# Substitutions in a nanobody against a Thiotrichales DUF4440 protein

The target is a DUF4440 domain-containing protein from Thiotrichales, possibly just one domain of it: MKLIKVFALFLVLHGSAWAGAHFYLSQNKPEVLVVVDTSYAMKTKFSEVSDWIDDFESGSRYKTVVIGTDKALLGELSKLKAQSVIFRTAFGRMTDASLDRYAKYPAKERILLSDGTVKSKGWKVISF

The starting binder is a nanobody (VHH): EVQLVESGGGLVQAGGSLRLSCVASGITIENNFLAWYRQPPGNERDWVATIHKDFTTYADSVKGRFTVSRDNAKNTLYLQMNSLEPEDTATYYCWDANSDIWGQGTLVTVSS

Co-folded model of the target and the binder:
């Protein structure tokens, strides 16, 4: 009887903690800014970039993924009608200035998907 | 059901100013990613500006001259265009990223 009550309390405490953590994280998702280099040099890599984005999104339950490019800030990945929107206005030019447009965007993490020719402090560069 | 309607375009002299409006219906724009694009004659549609909450960002060619804003009570997106140049001549479109809906566009012509 006492052991059953201790076990039940253990389950309730862990279940409540999990539910509370899930609720808090779901209500307060940190934003991750992912900027995609859509320049012509990246043309042959668009499918690999798309695959990376899909894998990243599947592991980002408690994060809001915001997509930008060398040309434009597009919006939340989960709310875009299709990933093809990312490449619809392709063939811009990725530069330090392209990244500076996002400098004040309030993101917890900043990821650049590119060919590695542009590097900037504060950006995690994924090369293709 | 989602509709964006631009207005405020017209003919303006170089150095002049113009304010474009984009009235949204069928959505509430307060938390959406909203953007202005423009299509110069014979050219592809180019990004101009994006607004999300308090964050705004601009294409290099318009930075310092154009200001994007919104009025949540009127469900309306604005583009204030100052110091207009002939190169700003284009059809201007608003875009809602959440629905991927475009307006019909409003023509801005800047004469020298």
């Amino acid at each position: 009887m006492k052991l059953i009550k201790v076990f039940a309390l253990f389950l309730v405490l862990h279940g409540s903690a999990w539910a509370g953590a899930h609720f808090y994280l779901s209500q307060n998702k940190p934003e991750v800014l992912v900027v995609v280099d859509t320049s012509y040099a990246m043309k042959t890599k668009f499918s690999e970039v798309s695959d990376w984005i899909d894998d990243f999104e599947s592991g980002s339950r408690y994060k809001t993924v915001v997509i930008g490019t060398d040309k434009a800030l597009l919006g939340e990945l989960s709310k875009l009608k299709a990933q093809s929107v990312i490449f619809r206005t392709a063939f811009g030019r990725m530069t330090d200035a392209s990244l500076d447009r996002y400098a004040k965007y309030p993101a917890k993490e900043r990821i650049l998907l590119s060919d590695g020719t542009v590097k900037s402090k504060g950006w995690k560069v994924i090369s293709f | 059901e989602v509709q964006l309607v631009e207005s405020g375009g017209g003919l303006v002299q170089a150095g002049g100013s113009l304010r474009l409006s984009c009235v949204a219906s069928g959505i509430t724009i307060e938390n959406n990613f909203l953007a202005w694009y423009r299509q110069p004659p014979g050219n592809e549609r180019d990004w101009v500006a994006t607004i999300h909450k308090d964050f705004t960002t601009y294409a290099d060619s318009v930075k310092g001259r154009f200001t994007v804003s919104r009025d949540n009570a009127k469900n309306t997106l604005y583009l204030q265009m100052n110091s207009l140049e002939p190169e700003d001549t284009a059809t201007y479109y608003c875009w809602d990223a959440n629905s991927d809906i475009w307006g019909q566009g409003t023509l801005v012509t800047v004469s020298s």

The site centres on the target's L73, a loop residue that leads into the strand L74, G75 and E76. Around it are hydrophobic side chains, including V66, V85 and Y105, and several basic ones, including K79, K81, R88, R101 and K104. The nanobody reaches this surface with all three CDRs and with framework residues W47 and D60. Numbering is sequential along each chain and follows no antibody scheme.

All structures and binding effects here come from computation, and none is an experimental finding. Each mutant is built on the best design so far and compared with it.

## F55E

F55E in the binder's CDR2 is predicted to impair binding severely. The original phenylalanine lies against the target's L73, K104 and Y105, whereas the glutamate mutant cannot be placed reliably on the target. A carboxylate might seem a good partner for K104, but it is probably costly to bury beside a leucine and a tyrosine ring. F55 stays.

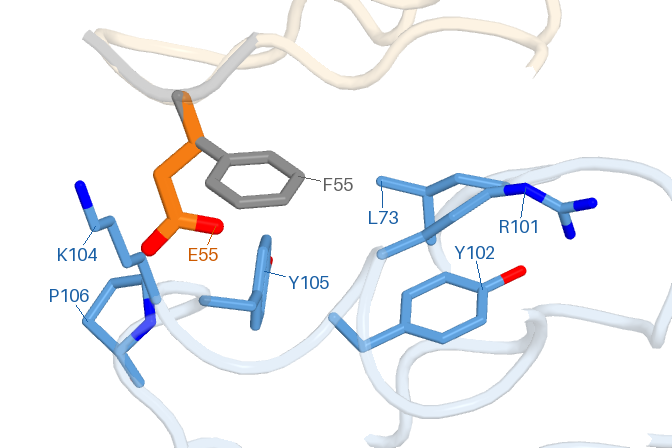
F55E laid onto the earlier design's pose near L73, K104 and Y105, with the old side chain in gray, the new one in orange and the target's residues in blue. In every panel, a dashed line is a polar contact in that particular model; a bond that most other predictions lack is treated as absent in the text.

## A97G

With A97G in CDR3, predicted affinity is lower. The binder's alanine only grazes the target's L74, K79 and L80, and glycine does the same. Elsewhere, the binder's T57 loses its packing against L73. The local contacts explain little, though glycine may loosen the loop by giving its backbone more freedom. The alanine is retained.

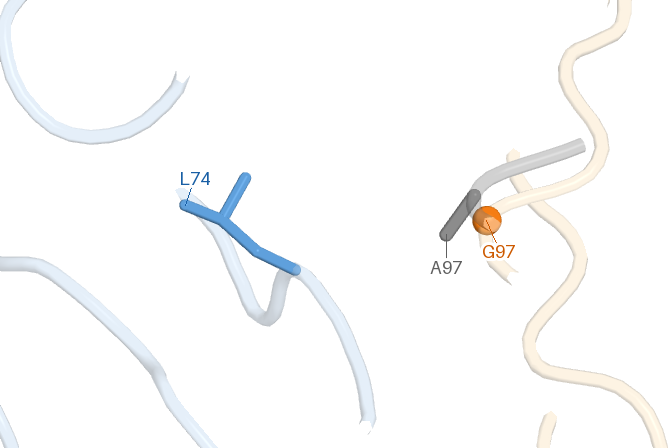
A97G beside the target's L74.

## F33L

The CDR1 mutant F33L is a far poorer predicted binder. F33 spreads across the target's V66, L73, G75, E76 and Y105, and with leucine there is no dependable model of the complex. Glycine has no side chain, so G75 leaves a stretch of strand on which a flat ring can rest. Leucine is also hydrophobic, but probably has the wrong shape to cover it.

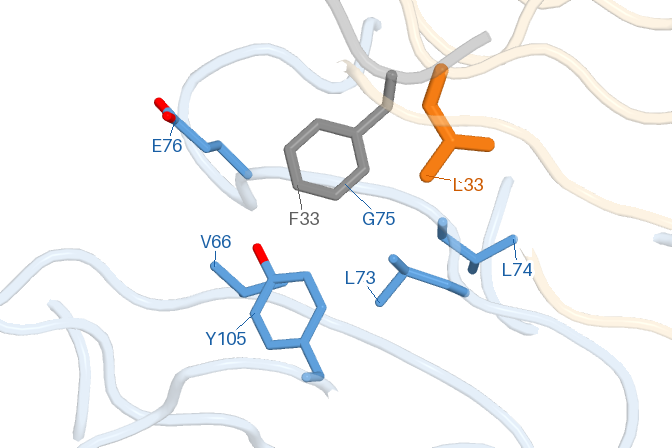
F33L with the target's V66, L73, G75, E76 and Y105.

## F55L

Predicted affinity decreases sharply with F55L. Leucine keeps the position nonpolar but offers less surface than the ring to the target's L73, K104 and Y105. The mutant's binding pose is uncertain, so the new contacts cannot be read. In this sequence context, the smaller side chain seems insufficient, and the starting design remains the best so far.

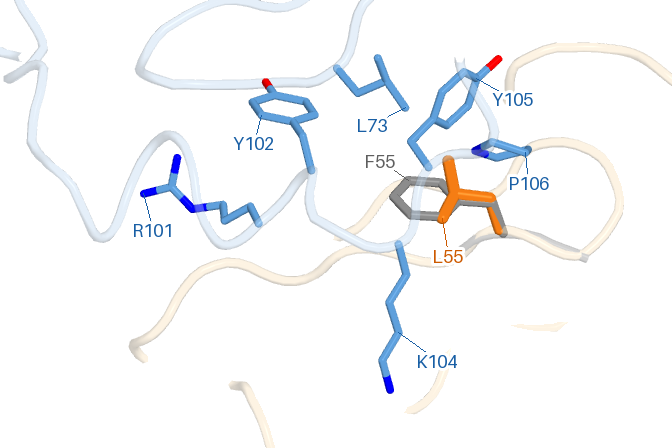
F55L overlaid on the earlier design's pose, next to the target's L73, K104 and Y105.

## N98D

N98D in CDR3 is expected to enhance affinity. Asparagine already rests against the target's K79, and aspartate preserves that contact while adding a salt bridge. The two side chains are almost the same size, so the likely benefit is a complementary charge that needs no extra room. This mutant becomes the best design so far.

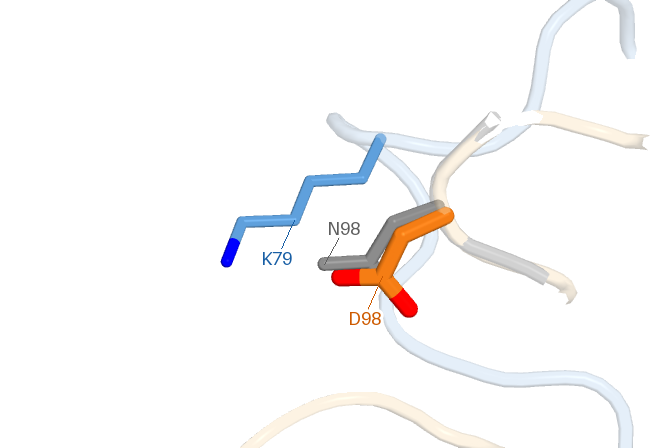
N98D and the target's K79.

## T50I/F55Y

Combining T50I and F55Y, both in CDR2, makes predicted affinity much lower. The binder's T50 packs against the target's L73 and hydrogen bonds to its backbone, while F55 touches L73, K104 and Y105. Isoleucine removes the hydroxyl at one position, and tyrosine adds one at the other. No reliable pose emerges, and the loss cannot be assigned to either substitution alone. Both are dropped.

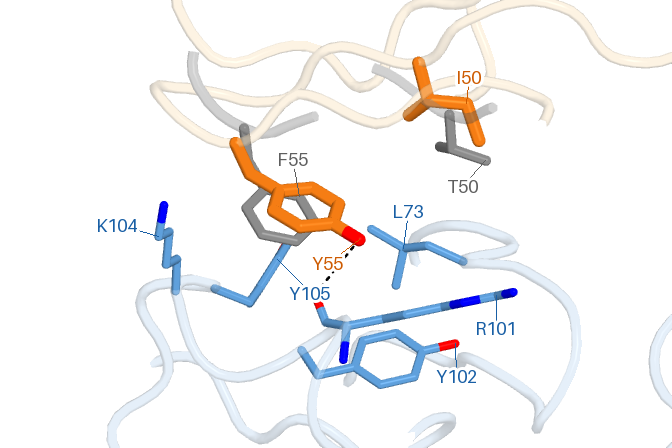
T50I/F55Y with the target's L73, R101, K104 and Y105.

## T57V

The CDR2 substitution T57V gives a better predicted binder. Threonine touches the target's L73 and hydrogen bonds to the backbone of R101. Valine has nearly the same shape, with a methyl in place of the hydroxyl, so it gives up that bond and packs against both residues.

Arginine has a hydrocarbon stretch beneath its charged tip, and nonpolar contact with it and with L73 apparently outweighs the lost hydrogen bond. T57V is carried forward with N98D.

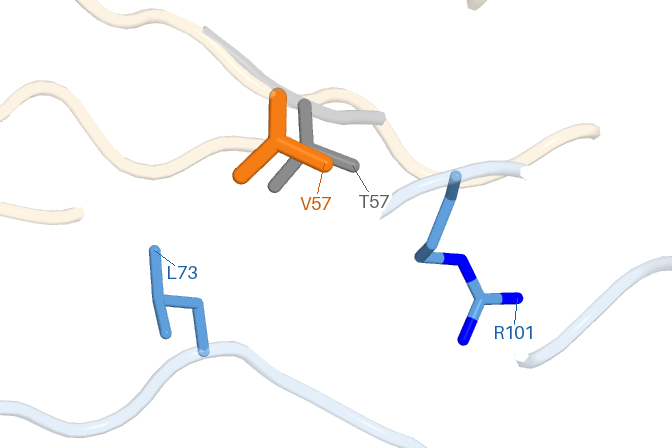
T57V next to the target's L73 and R101.

## F33Q/Y58V

F33Q in CDR1, together with Y58V in CDR2, is predicted to impair binding. In the best design so far, F33 covers the target's V66, L73 and G75. Glutamine keeps G75, reaches E76 and K79, and hydrogen bonds to the E76 backbone, but leaves V66 and L73. The binder's Y58 only brushes R101, and valine makes no lasting contact.

Elsewhere, the binder's H52 gains contact with E76 and a hydrogen bond to Y105, and its K53 forms a salt bridge with E31. These additions may fail to repay the lost hydrophobic packing, although Y58V could also contribute. Neither substitution is kept.

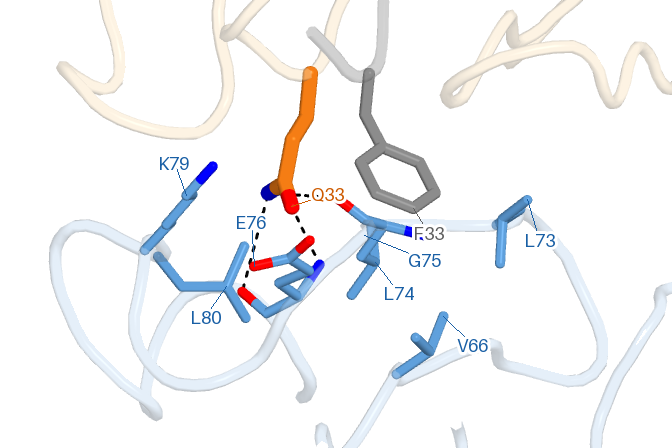
F33Q among the target's V66, L73, G75, E76 and K79.

## F33N

F33N is expected to reduce affinity greatly. Of the ring's partners on the target, V66, L73 and G75, the short, polar asparagine retains only G75. The binder's H52 again hydrogen bonds to Y105, and its K53 pairs with both E31 and E76. As this is a single substitution, it shows more clearly that new polar contacts nearby need not compensate for losing the ring.

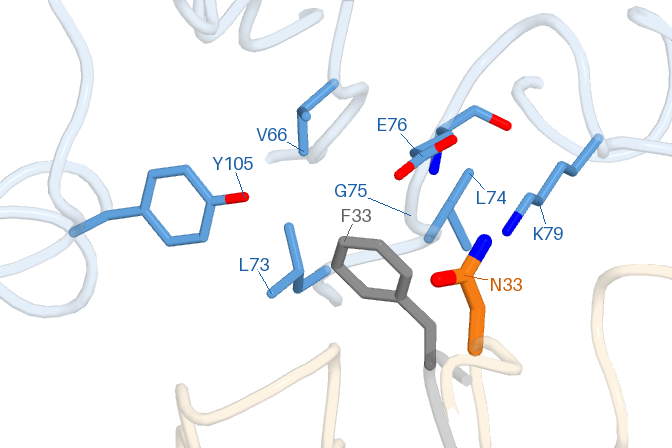
F33N with the target's V66, L73, G75 and E76.

## T50K

Predicted affinity is far lower for T50K, which yields no trustworthy binding pose. Lysine replaces a compact residue, hydrogen bonded to the backbone of the target's L73, with a long, charged chain. It probably neither fits the space nor reproduces the geometry of that bond.

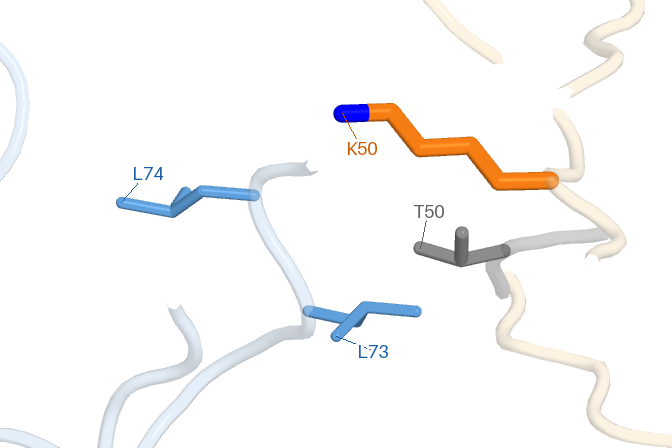
T50K beside the target's L73 and L74.

## T50M

T50M also makes a much poorer predicted binder. Methionine still packs against the target's L73 and extends to L74, but the hydrogen bond to the L73 backbone disappears. Touching more hydrophobic surface is not enough here, perhaps because a covered backbone group is left without a partner. Every replacement tried at this position is larger than threonine and lacks its hydroxyl, so either feature could matter. T50 stays.

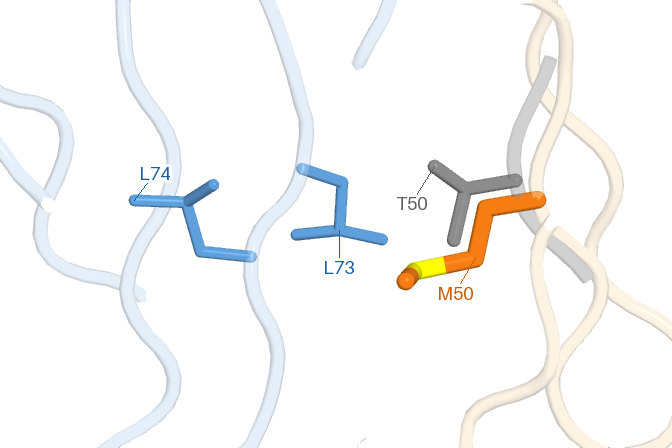
T50M with the target's L73 and L74.

## F33I

With F33I, predicted affinity decreases steeply. The ring's contacts with the target's V66, L73 and G75 give way to an uncertain pose. Isoleucine branches close to the backbone and presents no flat face. Together with the leucine result, this suggests that position 33 depends on the ring's shape as well as its hydrophobicity.

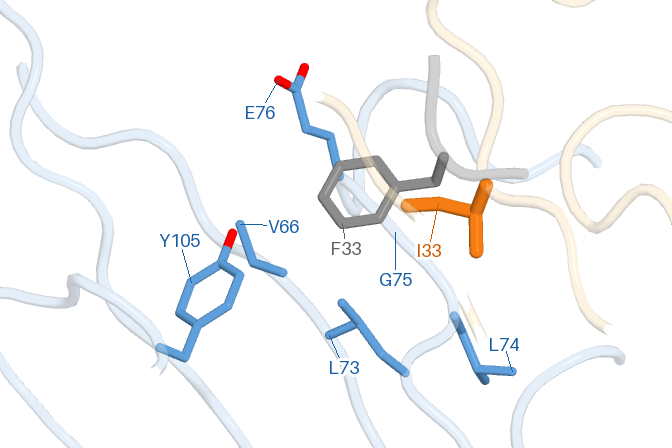
F33I near the target's V66, L73 and G75.

## I29L/H52R

I29L in CDR1 and H52R in CDR2 leave predicted affinity essentially unchanged. Neither residue at position 29 stays in contact with the target. H52 lightly touches the target's E31 and Y105, while arginine forms a salt bridge with E31.

The binder's F55 gains P106 but loses L73, and its V57 gains Y102. Gains and losses may cancel, or an exposed salt bridge may simply be worth little. The pair is not adopted.

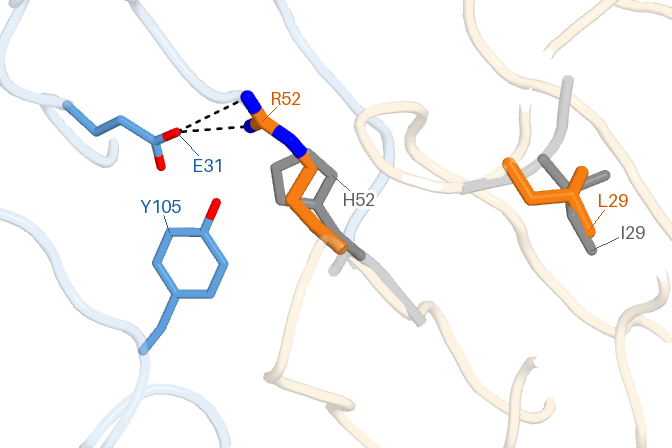
I29L/H52R, with the target's E31 and Y105 drawn.

## A97V

A97V is predicted to impair binding substantially. Like the binder's alanine, valine makes only glancing contact with the target's L74, G75, K79 and L80, so the visible changes are elsewhere. The binder's F33 and F55 both lose L73, and its W95 loses L74. In exchange, W47 reaches L73, F55 reaches P106 and V57 reaches Y102.

A plausible reading is that the branched side chain shifts the nanobody and unseats its central aromatic contacts. The substitution is dropped.

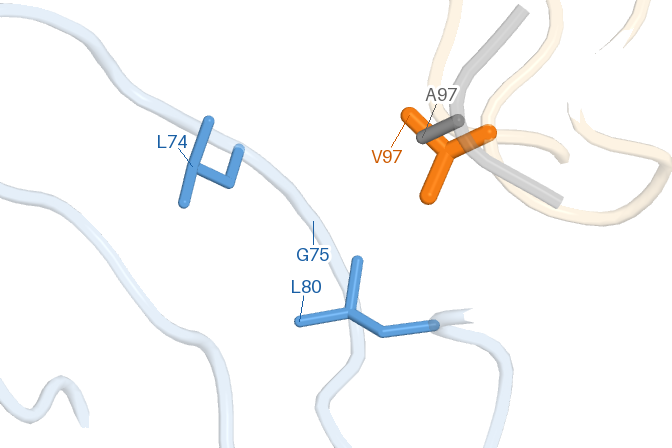
A97V with the target's L74, G75 and L80.

## V57G

The V57G mutant has much lower predicted affinity. Valine packs against the target's L73 and R101, whereas glycine maintains no contact at all. Removing the side chain probably leaves a gap and may make CDR2 more flexible. This supports the idea that valine's value lies in filling that space.

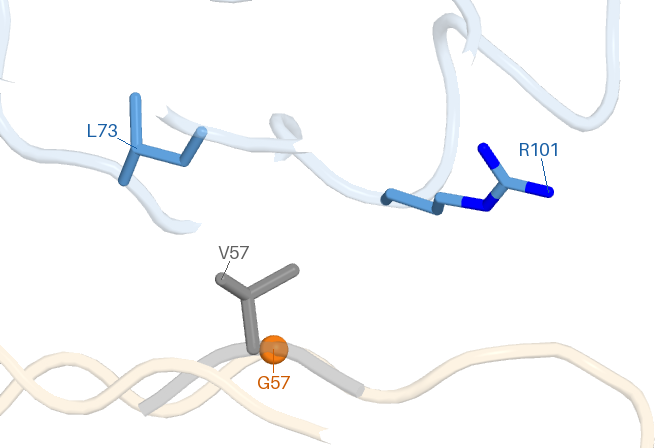
V57G beside the target's L73 and R101.

## F55L/A97S

Predicted affinity increases with F55L in CDR2 and A97S in CDR3. Leucine keeps the ring's contacts with the target's K104 and Y105 but gives up L73. Serine turns alanine's marginal contacts into a hydrogen bond with the backbone of the target's L74, and the binder's H52 gains a hydrogen bond to Y105.

F55L alone was strongly unfavorable in the starting sequence, so it is tempting to credit serine, which adds a hydroxyl with little bulk. However, A97S is never tested alone, and the background now includes T57V and N98D. Those may also change what position 55 tolerates. Both substitutions enter the best design so far.

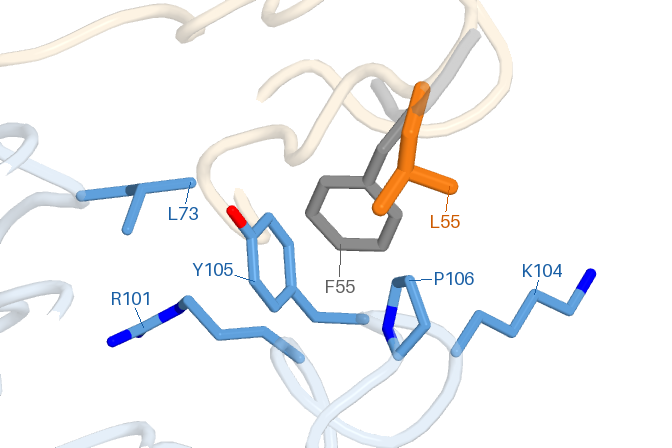
F55L near the target's L73, K104 and Y105.

## H52W

H52W in CDR2 is expected to reduce affinity. Histidine now hydrogen bonds to the target's Y105, and tryptophan replaces that bond with packing against the same residue. The larger ring seems to offer too little to make up for the polar interaction, so H52 is retained.

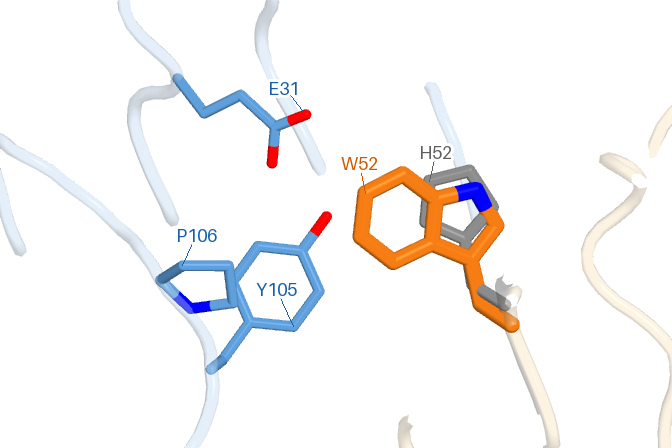
H52W with the target's E31, Y105 and P106.

## The best design and what this target wants

The best design overall is F55L/T57V/A97S/N98D. Its predicted affinity is much higher than that of the starting nanobody, and its interface is modelled with confidence.

Its sequence is: EVQLVESGGGLVQAGGSLRLSCVASGITIENNFLAWYRQPPGNERDWVATIHKDLTVYADSVKGRFTVSRDNAKNTLYLQMNSLEPEDTATYYCWDSDSDIWGQGTLVTVSS

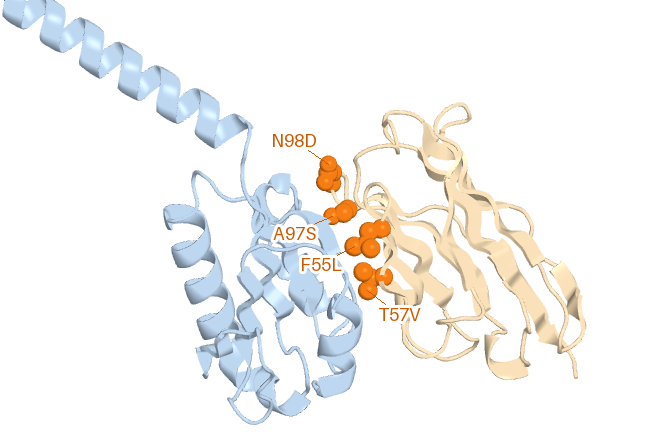
The whole final complex, with the target in pale blue, the binder in pale orange and the side chains that differ from the start as orange spheres.

The predictions favor a closely fitted, largely nonpolar centre around the target's L73. The binder's F33 supplies a flat ring over V66, L73 and G75, and no aliphatic or amide replacement tried matches it. V57 provides compact hydrophobic packing against L73 and R101. Position 55 suits a nonpolar side chain against K104 and Y105, though leucine is favored only alongside the other three substitutions.

Small hydroxyl side chains suit the target's backbone, with the binder's T50 bonding to L73 and its S97 to L74, although serine's separate contribution is unknown. At position 52, histidine's hydrogen bond to Y105 is preferred to tryptophan's bulk.

Acidic residues complement the basic rim. The binder's D98 sits against K79, although the salt bridge seen on its introduction is not evident in the final model. Its D60 pairs with R101 and its D100 with R88, while W47 packs against K71, A72 and R101, and W95 against L74 and V85. These four residues are never varied, so their importance is inferred from contacts alone.

The predictions argue against larger side chains at binder position 50, glutamate at 55, valine at 97, and glycine at 57 or 97. They also discourage trading central packing for extra polar contacts at the edge.